# Shaping a minibinder against ParE

The starting design is a 92-residue minibinder that lays its first helix across a mostly helical face of the plasmid stabilization system protein ParE from Flavobacteriales.

Target: MEIRWSNFALQDLEQIEDYIGNRFTYKEYQKFIEILNRKIELIVDRKVIFQKLEQSSDYNKLLITEQTTLIYKLETKYLKILRLYNNYQNEDKKFVIDDL

Starting design: QGLDVKNPFQFFLLQRVVYVFGDMAASGRKQSAADIRIILDFLRTLLRELEKRGDLDDPDARALIARTRELIAIYERKLPRAEARDAAARRQ

Co-folded model of the target and the binder:
Amino acid sequence: MEIRWSNFALQDLEQIEDYIGNRFTYKEYQKFIEILNRKIELIVDRKVIFQKLEQSSDYNKLLITEQTTLIYKLETKYLKILRLYNNYQNEDKKFVIDDL
Amino acid sequence: QGLDVKNPFQFFLLQRVVYVFGDMAASGRKQSAADIRIILDFLRTLLRELEKRGDLDDPDARALIARTRELIAIYERKLPRAEARDAAARRQ
């Protein structure tokens, strides 16, 4: 199974890393990476229910941490990581998904 | 905990962790001795696992090994300075 990151997901990850590297303990960053990896393994192994982002969406969501939701799409040969959405930023719920 | 450097997804995430630790070392911010010990423990464990992988033809693996060694040296140099600061703080 190949894992592919959209450009927006990579930007989301970079923003999380910049915020954590400047403000959080390094243990919290290691914990975030560990949880992300474990959740991706669950998706790849089909050990989680694939909850749709919206009723008619082709995309799925999975909670990573209290602060972060993963937006993804599992295809035959690829797991596409599309966004790492901030759950507490509600002022503008518009987000763009770059479907690989 | 269980670093699987052969897993491509875990390898990508480990590259990001090393990037973050490198950025922090270059930032001018001072880390506590306790934080530096945590970072060194991770970097040393990662280096050991990368060397066990043994894929010297993979340029990404070679680059990560080299960067990890460089950061170990940087944080090893930082540690006694942080220990001295901690000791001075306890004496006041």

At one end of helix 1, binder F9, F12 and L13 cover a largely hydrophobic patch that includes target W5, I33 and I40. Midway along, binder R16 forms a salt bridge with target E17. Farther on, binder F21 and M24 join D35 and I39 of helix 2 around target Y26.

All structures and outcomes here are computed, and none is confirmed by experiment. Each variant is made from, and compared with, the best design so far, called the parent sequence.

## The hydrophobic patch and the binder's loops

With L13->F, the binder is predicted to end up binding worse. The leucine rests against target I33 and N37, where a rigid ring may fit poorly, but the variant has no reliable placement to confirm this.

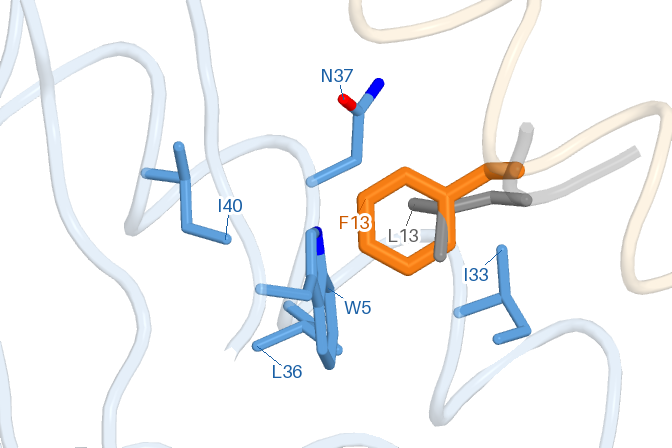
Binder L13->F near target I33 and N37, with the old side chain gray, the new one orange and target residues blue. Throughout, dashed lines are the polar contacts of just the one model drawn; a bond that most other predictions lack is treated as absent in the text.

The complex with the Q1->Y/F12->Y variant is modelled as less tight than the parent's. Binder Q1 only grazes target E34 and R38, while F12 lies against target W5 and L13. A hydroxyl could be costly in that greasy spot, though the new arrangement is uncertain and either mutation may be responsible.

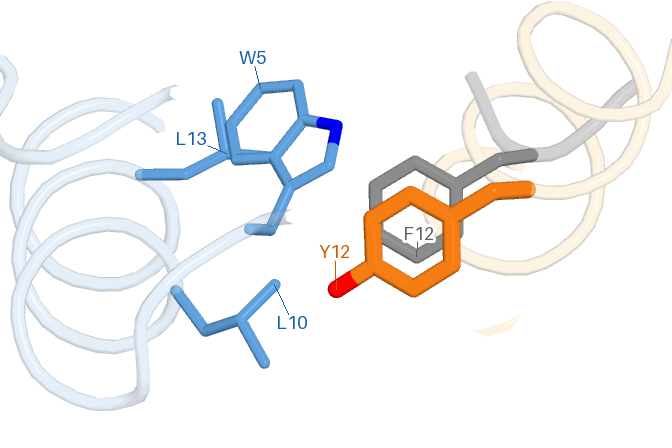
Binder F12->Y near target W5, L10 and L13.

Predicted binding with Q1->H/R29->M worsens. Binder R29 donates a hydrogen bond to the backbone of target G21, which a methionine side chain cannot do. That loss may matter more than the peripheral Q1, but the model settles on no clear pose.

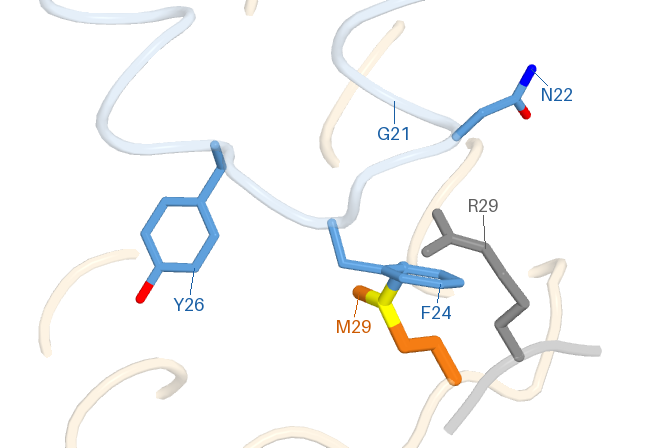
Binder R29->M near target G21, N22 and F24.

As for L13->F/R29->V, the binder is expected to bind far worse, and its position is uncertain. The drop exceeds that of L13->F alone, suggesting that the arginine's bond to target G21 is useful.

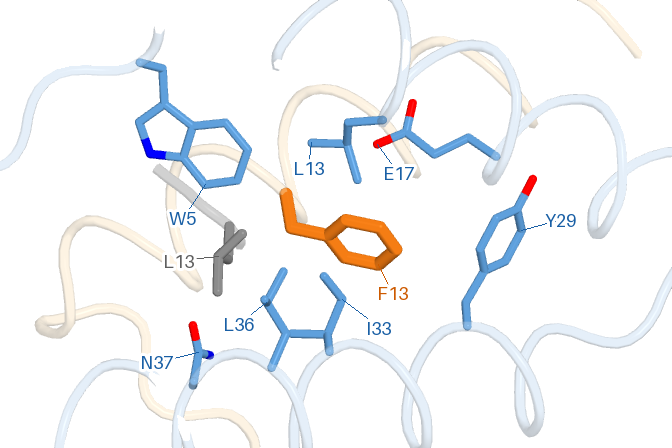
Binder L13->F among target W5, I33, L36 and N37.

## Along the face of helix 1

The R16->K/I38->L variant is predicted to bind far less tightly than the parent sequence. Lysine keeps the charge facing target E17 but has less reach and fewer hydrogen-bonding options than arginine. Binder I38 only skims target Q30, so position 16 is the likelier cause, although no dependable structure supports this.

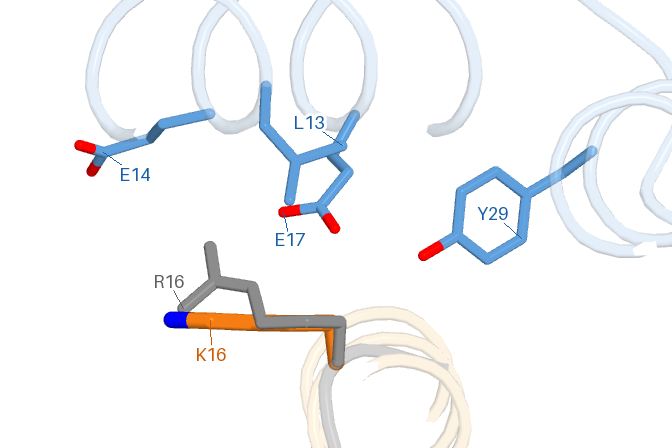
Binder R16->K, laid onto the parent's pose, near target E14, E17 and Y29.

Computed binding with F9->Y/M24->I worsens. Binder F9 nestles among target I3, W5, N37, I40 and I81, where a hydroxyl may be hard to bury. Branched isoleucine may also follow target Y26 less well than flexible methionine. The pose is unresolved, leaving both explanations open.

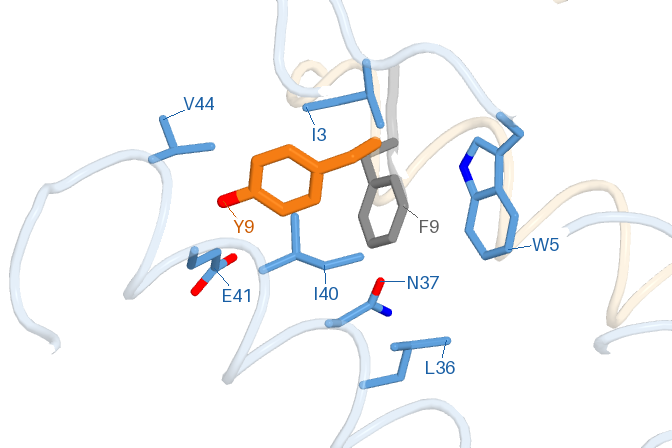
Binder F9->Y near target I3, W5, N37 and I40.

With V20->Y, the binder ends up binding worse in the model. The valine fits against target E17 and Y29. Tyrosine is plausibly too large there, though its own contacts cannot be assigned.

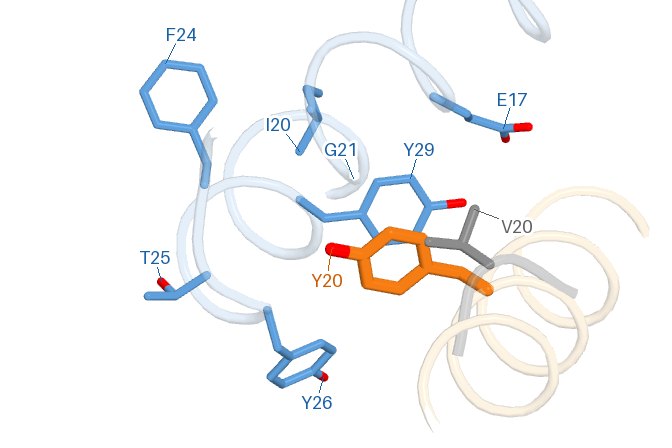
Binder V20->Y near target E17, Y26 and Y29.

The M24->R complex is predicted to be less tight than the parent's. Methionine offers the ring of target Y26 a nonpolar surface, which a charged side chain may replace poorly. The variant's geometry is too uncertain to say more.

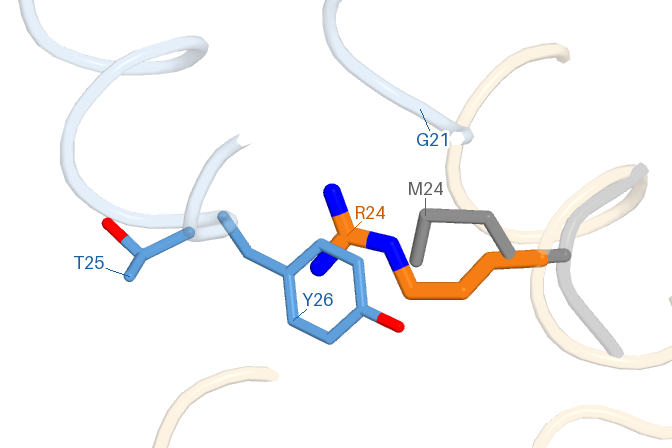
Binder M24->R, laid onto the parent's pose, near target G21, T25 and Y26.

Predicted binding with L13->W/V17->M improves greatly, and this variant becomes the parent sequence. Tryptophan keeps the contacts with target I33 and N37 and adds target W5, L13 and L36. Methionine keeps target Y29 and I33 and reaches Q30.

The pose shifts: binder R16 gains a salt bridge to target E14 and contact with Y29, and binder Y19 meets target E17, while binder F9 leaves target W5, I40 and I81. Fuller packing may explain the gain, but this pair does not separate the mutations.

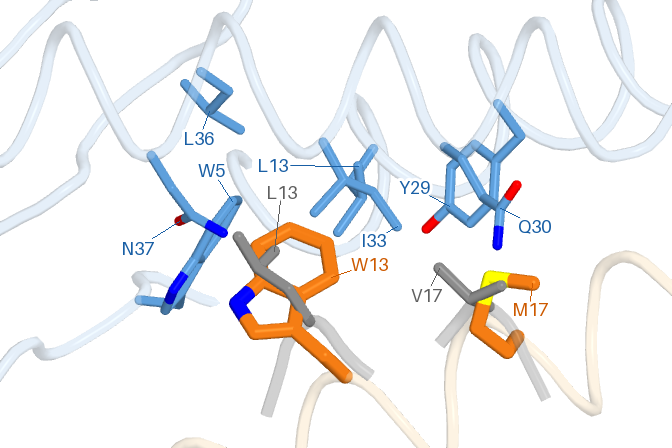
Binder L13->W/V17->M against target W5, Y29, Q30, I33 and L36.

## The acidic edge and its neighbours

As for W13->L/Y19->R, the binder is predicted to bind worse. The pose moves, and leucine retains only target W5 and I33. Arginine forms a salt bridge with target E17 but gives up the tyrosine's packing along target E14, E17 and D18 and its hydrogen bond to D18. Either loss could matter.

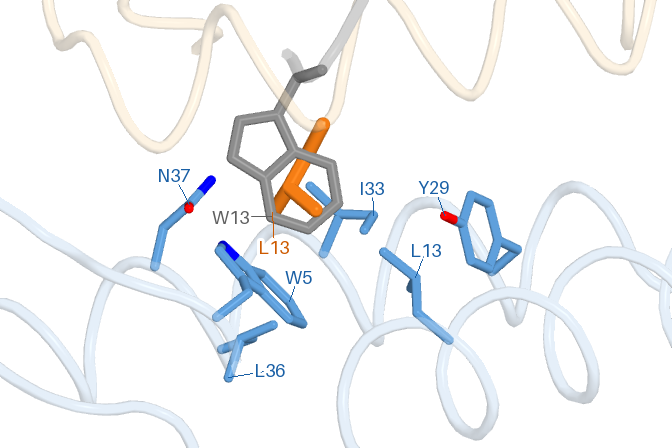
Binder W13->L near target W5, I33 and L36.

The D23->N variant is computed to bind less tightly than the parent sequence. Asparagine replaces a like-charge approach to target D18 with a hydrogen bond, which ought to help. Packing against target G21 disappears, as does that of binder S27 against target N22, but the contacts do not clearly explain the result.

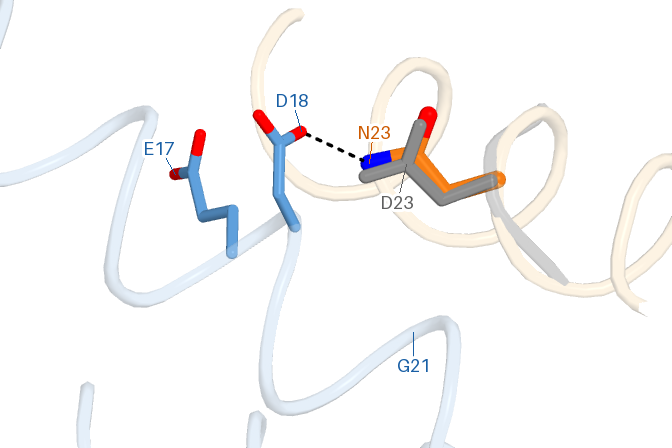
Binder D23->N near target E17, D18 and G21.

Modelled binding with F9->L/I39->N worsens sharply. Binder position 9 loses target N37 and finds no stable partner, while the polar asparagine scarcely reaches target Y26, which isoleucine covers. Binder D35 also loses that ring. Both ends of the interface appear to loosen.

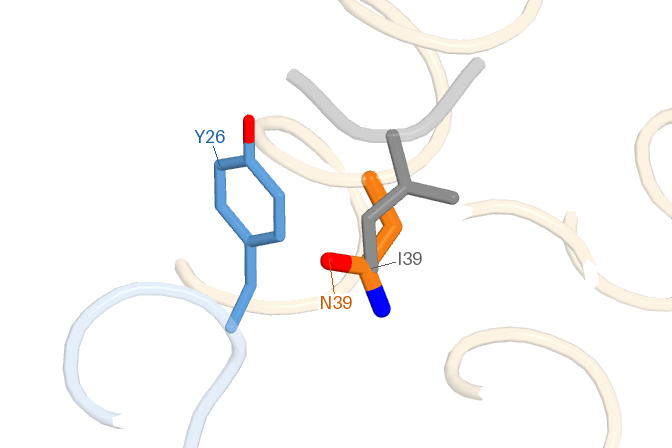
Binder I39->N beside target Y26.

With D23->K, the binder is predicted to end up binding better, and the mutation joins the parent sequence. Lysine keeps the contact with target G21 and turns the like-charge pairing with target D18 into a salt bridge. Binder Y19 gains a hydrogen bond to target E14 as binder R16 loses its bridge there. Since neutral asparagine does not help, positive charge or longer reach seems to matter.

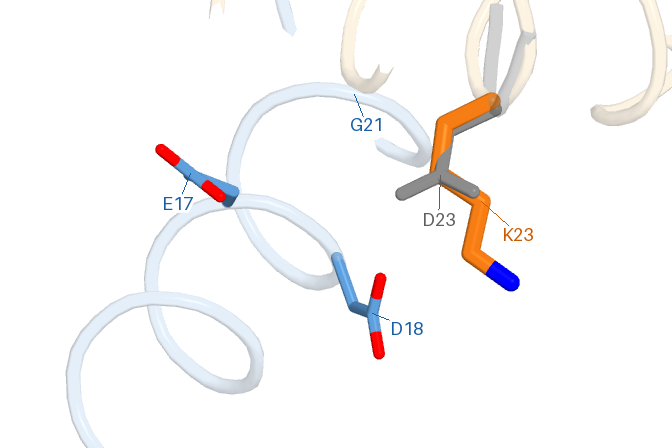
Binder D23->K near target E17, D18 and G21.

## The middle of helix 1 and target Y26

The W13->L/Y19->H complex is expected to be less tight than the parent's. Leucine touches only target I33 and N37, without tryptophan's hydrogen bond to N37. Histidine merely brushes the acidic edge, losing the tyrosine's hydrogen bonds to target E14 and D18. Binder F9 regains target W5 and I40, apparently without making up the difference.

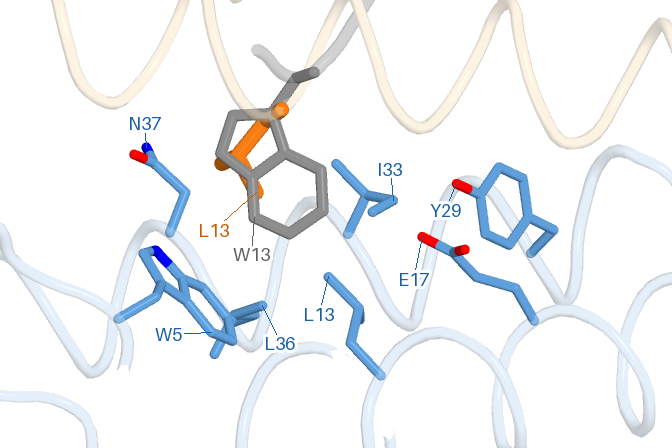
Binder W13->L among target W5, L13, I33 and N37.

Predicted binding with R16->K/D35->V worsens greatly, and no trustworthy pose emerges. In the parent, binder R16 lies along target L13 and pairs with E17, while binder D35 touches target Y26. Lysine at 16 again accompanies a large drop, though again with a partner mutation.

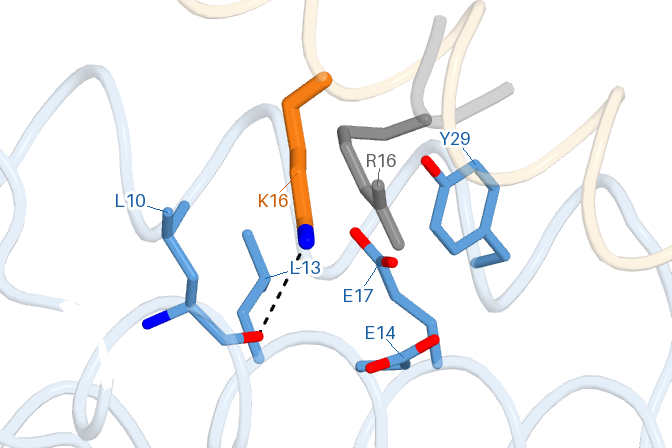
Binder R16->K near target L13, E14 and E17.

As for R16->Q/Y19->F, the binder ends up binding far worse in the model. Glutamine still touches target L13 and E17 but makes no salt bridge. Phenylalanine still touches target E14 and E17 but makes no hydrogen bonds. Much of the packing survives, which suggests that this edge needs polar partners.

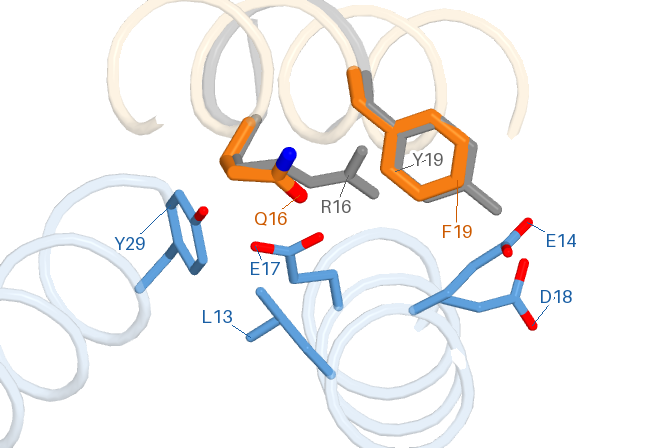
Binder R16->Q/Y19->F near target L13, E14, E17 and D18.

The W13->L/F21->A variant is predicted to bind more tightly than the parent sequence, and replaces it. Leucine again keeps only target I33 and N37, while alanine still touches target Y26. Binder F9 trades target N37 for W5 and I40, binder L3 picks up target N37, and binder Y19 loses packing against target E14 and E17.

The contacts do not clearly explain the gain. Removing a bulky ring may let the helix settle, but F21->A is never tested alone. The result also suggests that the earlier W13->L variants may suffer from losing binder Y19.

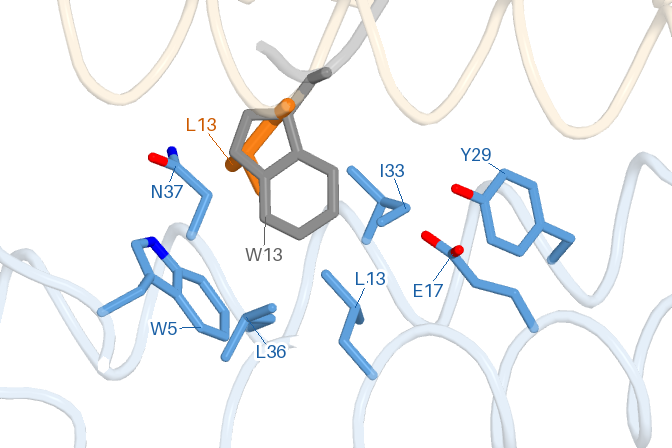
Binder W13->L near target W5, Y29, I33 and N37.

## The interface as a whole

This last variant is the best overall, with far better predicted binding than the start and a confidently modelled interface. Its net mutations are V17->M/F21->A/D23->K.

Final design: QGLDVKNPFQFFLLQRMVYVAGKMAASGRKQSAADIRIILDFLRTLLRELEKRGDLDDPDARALIARTRELIAIYERKLPRAEARDAAARRQ

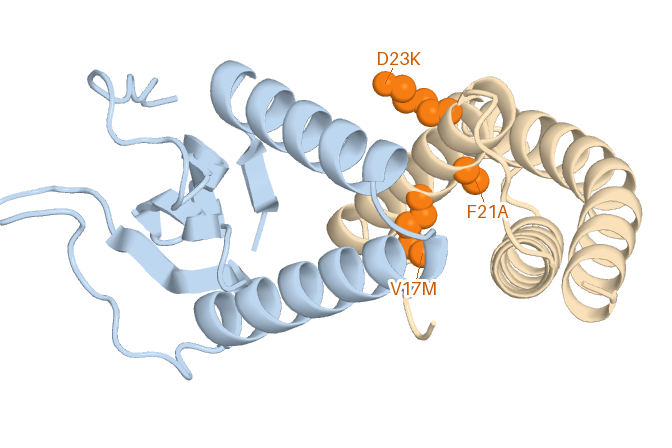
The final complex, with the target pale blue, the binder pale orange and the side chains changed by V17->M/F21->A/D23->K as orange spheres.

Over the hydrophobic patch, the predictions favor nonpolar binder side chains: phenylalanine at 9 and 12, leucine or tryptophan at 13 depending on context, and methionine at 17. Around target Y26, they favor small residues at binder 20 and 21, backed by M24, D35 and I39.

Along the acidic edge of target E14, E17 and D18, they favor binder R16 and K23 for salt bridges and Y19 for hydrogen bonding, with binder R29 holding the target backbone nearby.

Taken singly, phenylalanine at binder 13, tyrosine at 20, asparagine at 23 and arginine at 24 are disfavored. Replacing binder F9, F12, R16, Y19, R29, D35 or I39 also looks risky, though that evidence comes from paired mutations.